Substitutions in a minibinder against a DUF952 domain protein

The starting design is a 65-residue minibinder that lays two helices and a C-terminal tail against its target, a DUF952 domain-containing protein from the Terrabacteria group. All structures and binding effects here are computed, and none has been measured.

Target: MSVATGPAADERVTYLHLVPEPVWRANQREEYFPEAFDREGFIHCTIGDAELIAAANRFYVEDPRSFLVLTLDPARITSPVTIEDPRSVFPHIFGPLNRDAVIGTRRMSRDAGGTFLSIEPAGPMEQ

Starting design: MARRERDPEEERELQELIERARAQLEENFRRRFPRSSERAERRYEAAAEAMVAYVVRRFDEGEWY

Predicted complex (target, then binder):
Amino acid sequence: MSVATGPAADERVTYLHLVPEPVWRANQREEYFPEAFDREGFIHCTIGDAELIAAANRFYVEDPRSFLVLTLDPARITSPVTIEDPRSVFPHIFGPLNRDAVIGTRRMSRDAGGTFLSIEPAGPMEQ
Amino acid sequence: MARRERDPEEERELQELIERARAQLEENFRRRFPRSSERAERRYEAAAEAMVAYVVRRFDEGEWY
């Protein structure tokens, strides 16, 4: 069960996490740590596709890698989560992400200049 | 632009936010790790440190991602 506040009263809310495809594919362990975890100590999430696309364009445009979008079930996340922003759309996970919290995988589309445009299905084998 | 000093009301608001966030974190941690262990304690301490640093920085900056 999620301990997050705000939209967490809606049990159907999911969290989204943006990860470079090579990082996700290299991680086969039960616990996932993003690249910035050693520096930051948490995992960035958003609620809603629009928030993730906006964050991607603010913070990740200069990273040329392909990005996946992990869809997370908050009830399955075992590390502590807080939502402290005024709009309650930026959950942060303060520990590793257990892989069984990932209930879906999608892909960011980008234009030739690197702008993130939309979140697309990743295909059956990449769930 | 350099970070400005917080006035007393802002400082009070920040400390209240930290206290609420710590309470959430501790409750979550005790529920998930009901038995104390060295590993659980280290994970809690790291999470709390990261959470406080995040809240302080983002309160001052206004960017919450």

On the binder's first helix, L25 rests on target P80, and R32 hydrogen bonds to the backbone of target I77 and T78. On the second, R39 and R43 form salt bridges with target E31, while A47, A50 and M51 gather around target F94 and Y54 meets target F42 and H92. In the tail, E63 pairs with target R58, W64 lies along target E84, D85, P86 and F90, and Y65 sits among target H44, T46, A55, F59, Y60 and F90. Each step makes one substitution in the baseline, the best design so far.

The first step is A47→V, in the second helix, and after it the predicted affinity is lower. The alanine sits against target F94, but with valine the model cannot place the binder reliably. A branched side chain may be too bulky here, though there are no dependable new contacts to check that against.

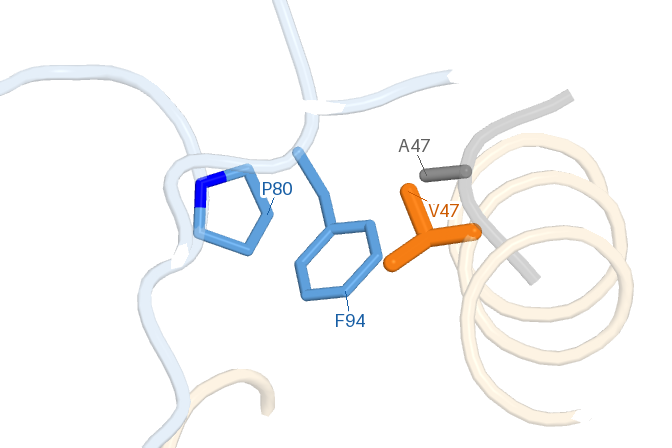
A47→V beside target P80 and F94, with the old side chain gray, the new one orange and target residues blue. Only one of the repeated predictions is pictured each time, with dashes for its possible hydrogen bonds; the discussion ignores those that don't recur across predictions.

Taken alone, the Y65→Q variant may well bind less tightly than the baseline, going by the prediction. Glutamine keeps the backbone hydrogen bond to target H92, still touches target F59 and F90, and adds a hydrogen bond to target R58. It gives up target H44, T46, A55 and Y60, however, and a flexible amide is probably a poor partner for this largely aromatic site.

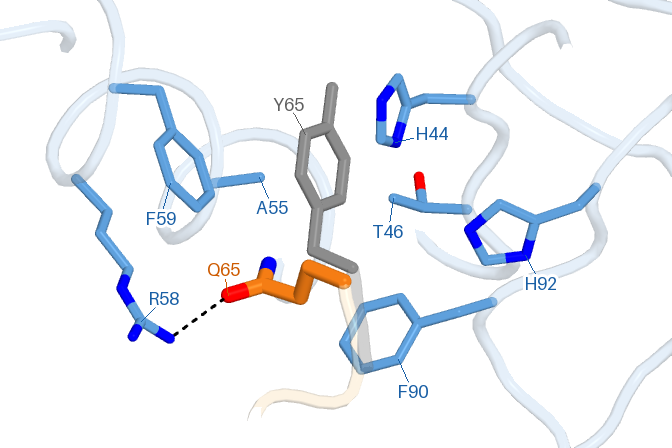
Y65→Q with target H44, R58, F59, F90 and H92.

Predicted binding after E63→S is weaker. The tail glutamate forms a salt bridge with target R58 and leans on target F59, whereas the short, neutral serine makes no lasting contact. Losing that charge pair is the likely cost, although binder R39 also lets go of target E31.

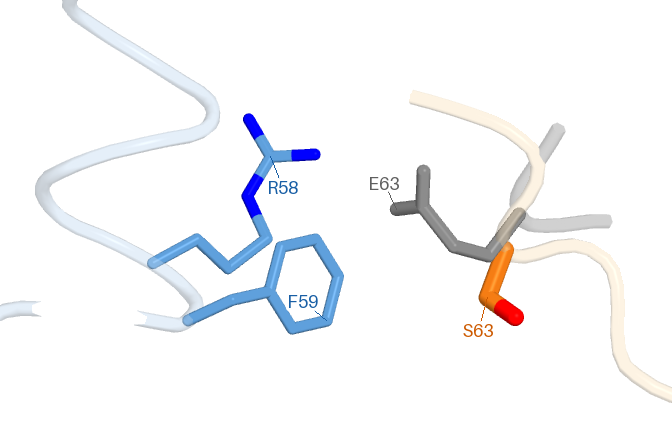
E63→S with target R58 and F59.

Following Y65→P, modelled binding is about the same, so tyrosine stays. Proline keeps contact with target F59 and F90 and makes backbone hydrogen bonds to target H44 and H92. The binder also shifts, with its E63 trading target R58 for R87 and its L25 moving from target P80 to F94. A rigid, nonpolar ring seems acceptable at the terminus, at least with this rearrangement.

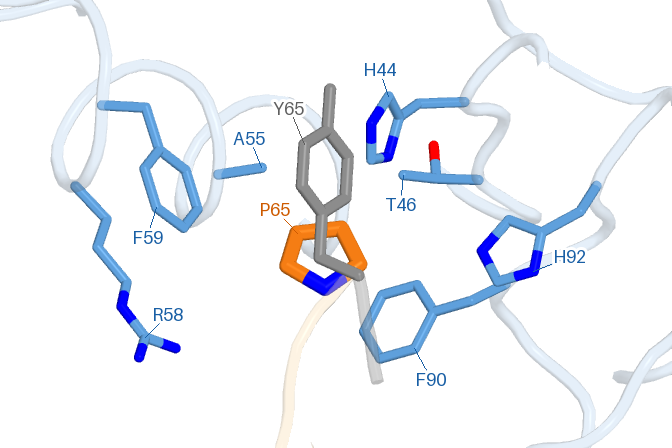
Y65→P with target H44, F59, F90 and H92.

The computed effect of Y54→R, in the second helix, is roughly neutral, and it is not kept. Arginine leaves the tyrosine's partners, target F42 and H92, for a salt bridge with target E84 and a contact with target F94. The binder repositions, its first helix gaining target D85 and P86 but losing I77, T78 and P80. The gains and losses appear to cancel.

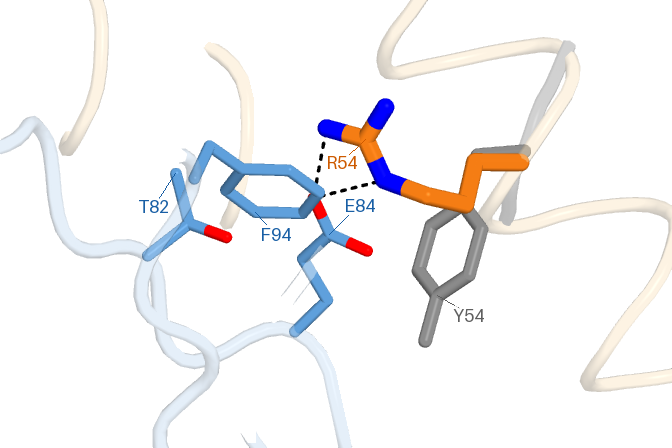
Y54→R with target T82, E84 and F94, the old binder laid onto the new pose.

After R32→Y, in the first helix, the predicted affinity is essentially unchanged, and so is the baseline. The arginine's hydrogen bonds to the backbone of target I77 and T78 give way to a ring lying along target T78, S79 and P80, which may compensate. Binder R39 and R43 both lose target E31, a hint that those salt bridges are not essential.

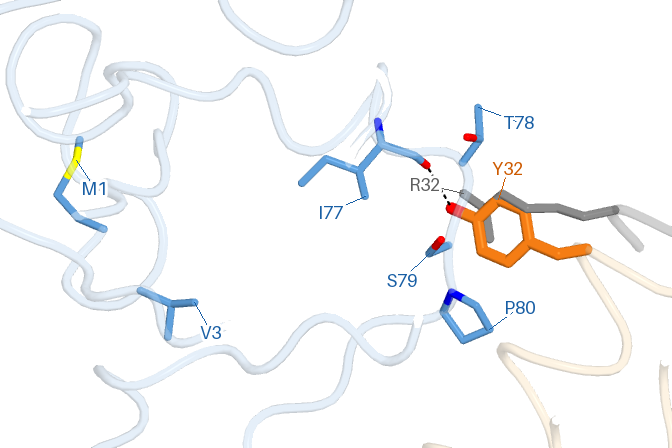
R32→Y beside target I77, T78, S79 and P80.

The Y65→S variant is expected to bind less tightly than the baseline. Of all the tyrosine's partners, serine retains only target F90, and even the backbone hydrogen bond to target H92 goes. As with glutamine, a polar side chain seems to serve this site badly, and this one also leaves most of it empty.

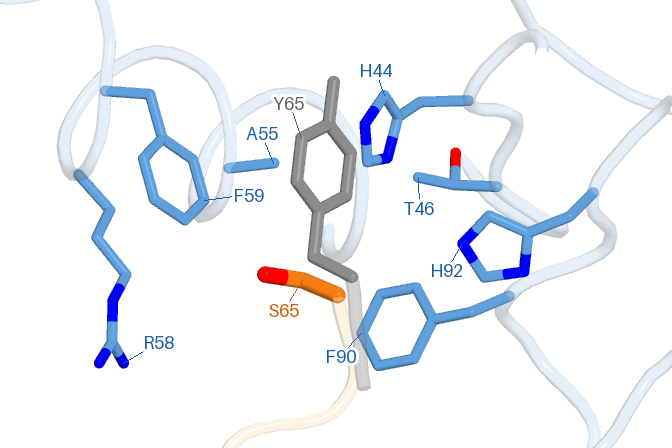
Y65→S with target H44, F59, F90 and H92.

Binding after Y65→H is predicted to be weaker. No trustworthy placement of the binder emerges, so nothing can be said about which of the tyrosine's contacts survive. Histidine is aromatic but fairly polar, and the result suggests that a ring alone is not enough here.

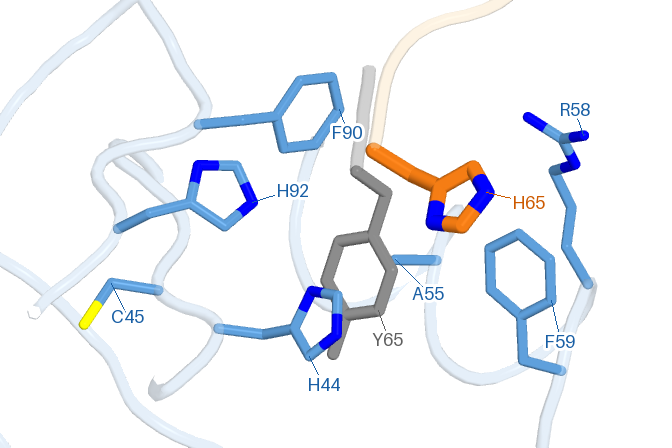
Y65→H with target H44, F59, F90 and H92.

Following L25→Q, in the first helix, computed binding is reduced. Leucine sits firmly against target P80, while glutamine only grazes target P80, T82 and F94, and binder R32 loses its side-chain packing with target T78. Proline and phenylalanine rings offer an amide little to hydrogen bond with, so this position probably needs a hydrophobic residue.

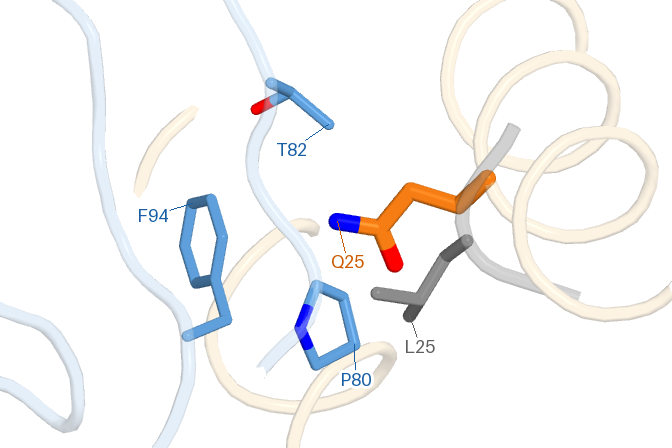
L25→Q with target P80, T82 and F94.

With Y65→F, predicted engagement is comparable to the baseline, which keeps its tyrosine. Removing the hydroxyl removes the hydrogen bond to target Y60, and the ring now lies against target R58 and F59, with the backbone bond to target H92 intact. Elsewhere the binder picks up contacts with target E84 and F94 and drops those with E31 and P96. The hydroxyl looks dispensable, and what the tolerated residues at this position share is a largely nonpolar ring.

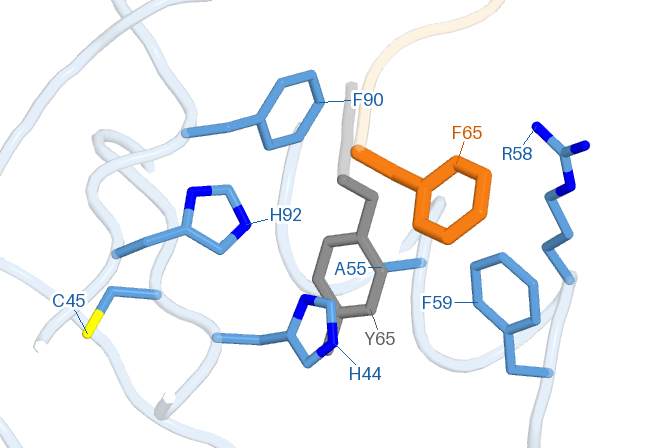
Y65→F with target H44, R58, F59, F90 and H92.

After L25→I, the predicted affinity is much higher, and this becomes the baseline. Isoleucine keeps the leucine's contact with target P80 and also reaches target F94, while binder N28 gains a hydrogen bond to the backbone of target T78. The gain comes even though binder R32, R39 and R43 lose contacts with target I77, E31 and P96, respectively. Isoleucine is just as greasy as leucine but branches closer to the backbone, which plausibly lets it fit between the two target rings.

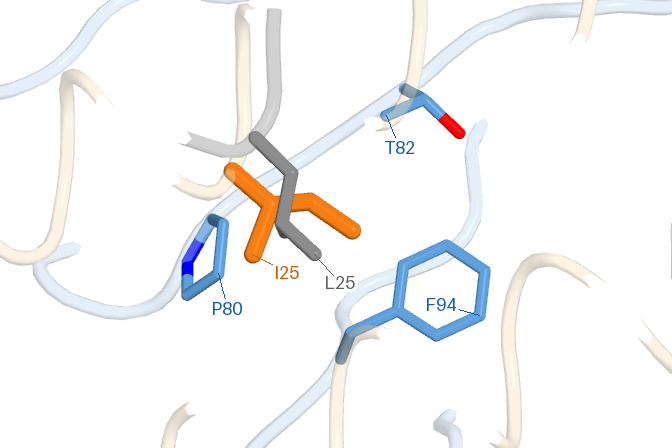
L25→I with target P80, T82 and F94.

On its own, M1→V is predicted to bind less tightly than the new baseline. Neither methionine nor valine holds a contact with the target from the binder's N-terminus. Elsewhere the binder actually adds contacts with target T82, E84 and F94, so the contacts do not explain the drop.

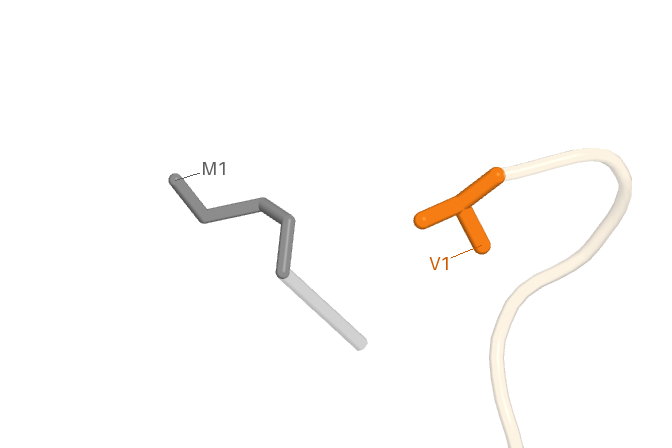
M1→V, with the old binder laid onto the new pose and no target residue close enough to draw.

Modelled binding after A50→L, in the second helix, is weaker. Alanine fits against target G41 and F94, but leucine touches only G41. Binder I25 loses target F94 too, and binder N28 comes away from target T78 and P80, while the first helix gains contacts around target T82 to E84. The larger side chain probably crowds a close approach and disturbs the packing around target F94.

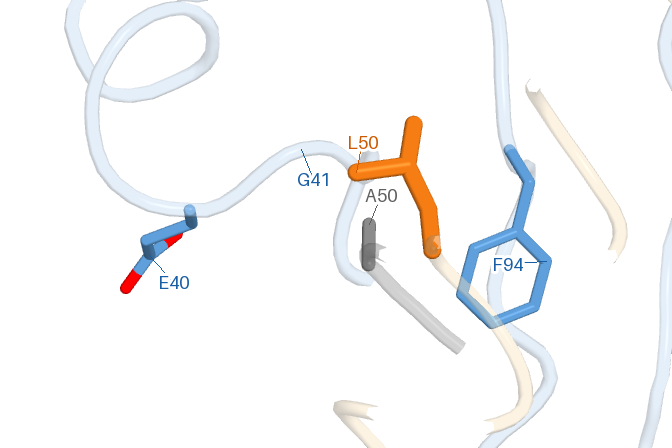
A50→L with target E40, G41 and F94.

Following A21→S, in the first helix, predicted binding is enhanced, and the serine joins I25 in the baseline. The alanine touches target T82. Serine keeps that contact and adds a hydrogen bond to target E84, with no changes elsewhere. A hydroxyl adds little bulk and is a good donor for a carboxylate, which likely accounts for the gain.

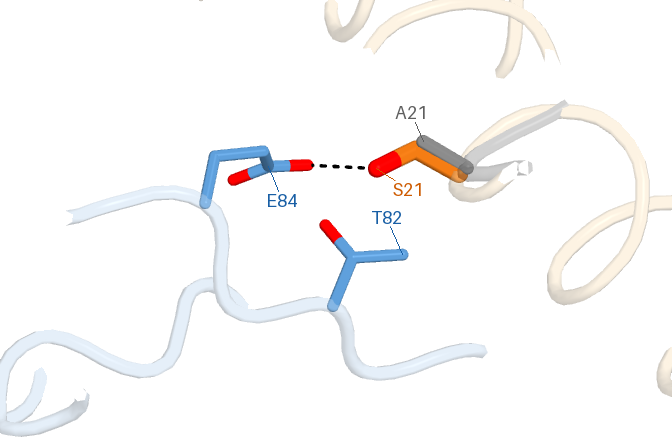
A21→S with target T82 and E84.

The computed effect of N28→H, also in the first helix, is about neutral, so asparagine stays. Both side chains hydrogen bond to the backbone of target T78 and touch target P80. Histidine lays its ring along target T78 and S79 as well, but the extra surface seems to add little once the hydrogen bond is made.

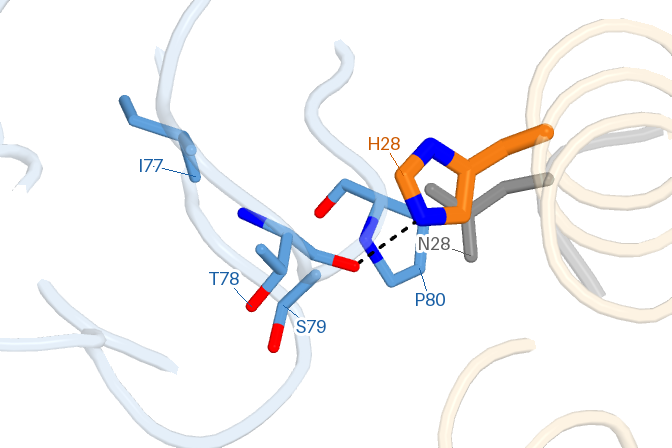
N28→H with target T78, S79 and P80.

After F29→W, the next position along, the predicted affinity is lower. Either ring rests on target P80, so tryptophan finds no new partner, and binder S21 loses its contact with target T82. The bigger ring may nudge the first helix out of place, though the evidence for that is thin.

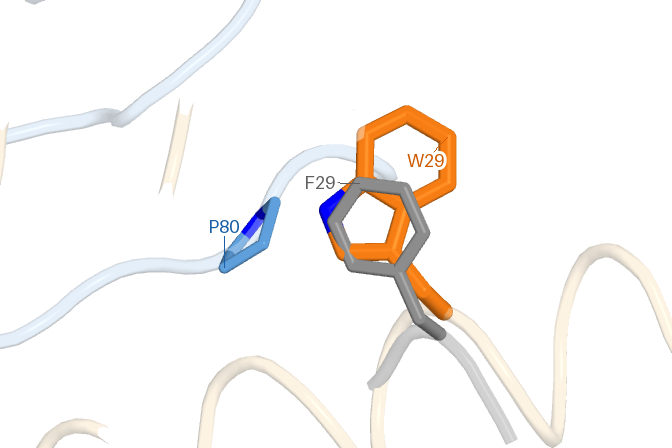
F29→W with target P80.

The best design overall carries L25→I and A21→S. It is predicted to bind far better than the start, and its interface is modelled with confidence.

Final design: MARRERDPEEERELQELIERSRAQIEENFRRRFPRSSERAERRYEAAAEAMVAYVVRRFDEGEWY

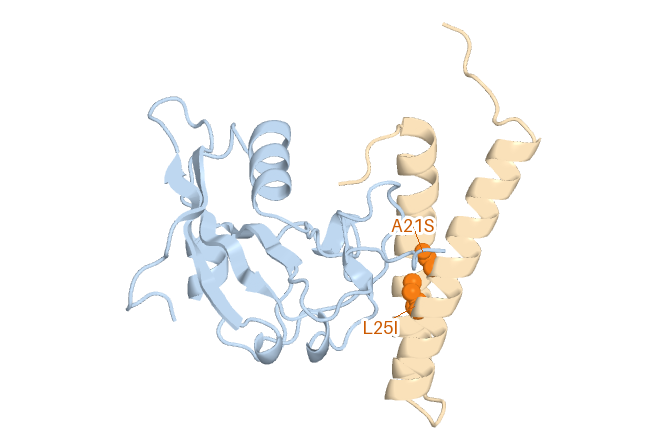
The final complex, with the target pale blue, the binder pale orange and the side chains that differ from the start as orange spheres.

For this target, the predictions favor a close, nonpolar fit around its P80 and F94. On the binder, that means isoleucine at 25, phenylalanine rather than tryptophan at 29, and alanines at 47 and 50, with M51 also against target F94. Along the neighbouring polar edge, they favor a small hydrogen bond donor at binder 21 for target E84, and accept asparagine or histidine at binder 28 for the backbone of target T78.

In the tail, the predictions favor glutamate at 63 for target R58 and a largely nonpolar ring at 65 near target F59, with tyrosine, phenylalanine and proline faring alike. W64 makes broad contact there but is untested. Binder positions 32 and 54 each tolerate a swap between arginine and tyrosine, and the salt bridges to target E31 look negotiable. What the predictions argue against is extra bulk at binder 29, 47 or 50, a short neutral residue at 63, and polar replacements at 25 or 65.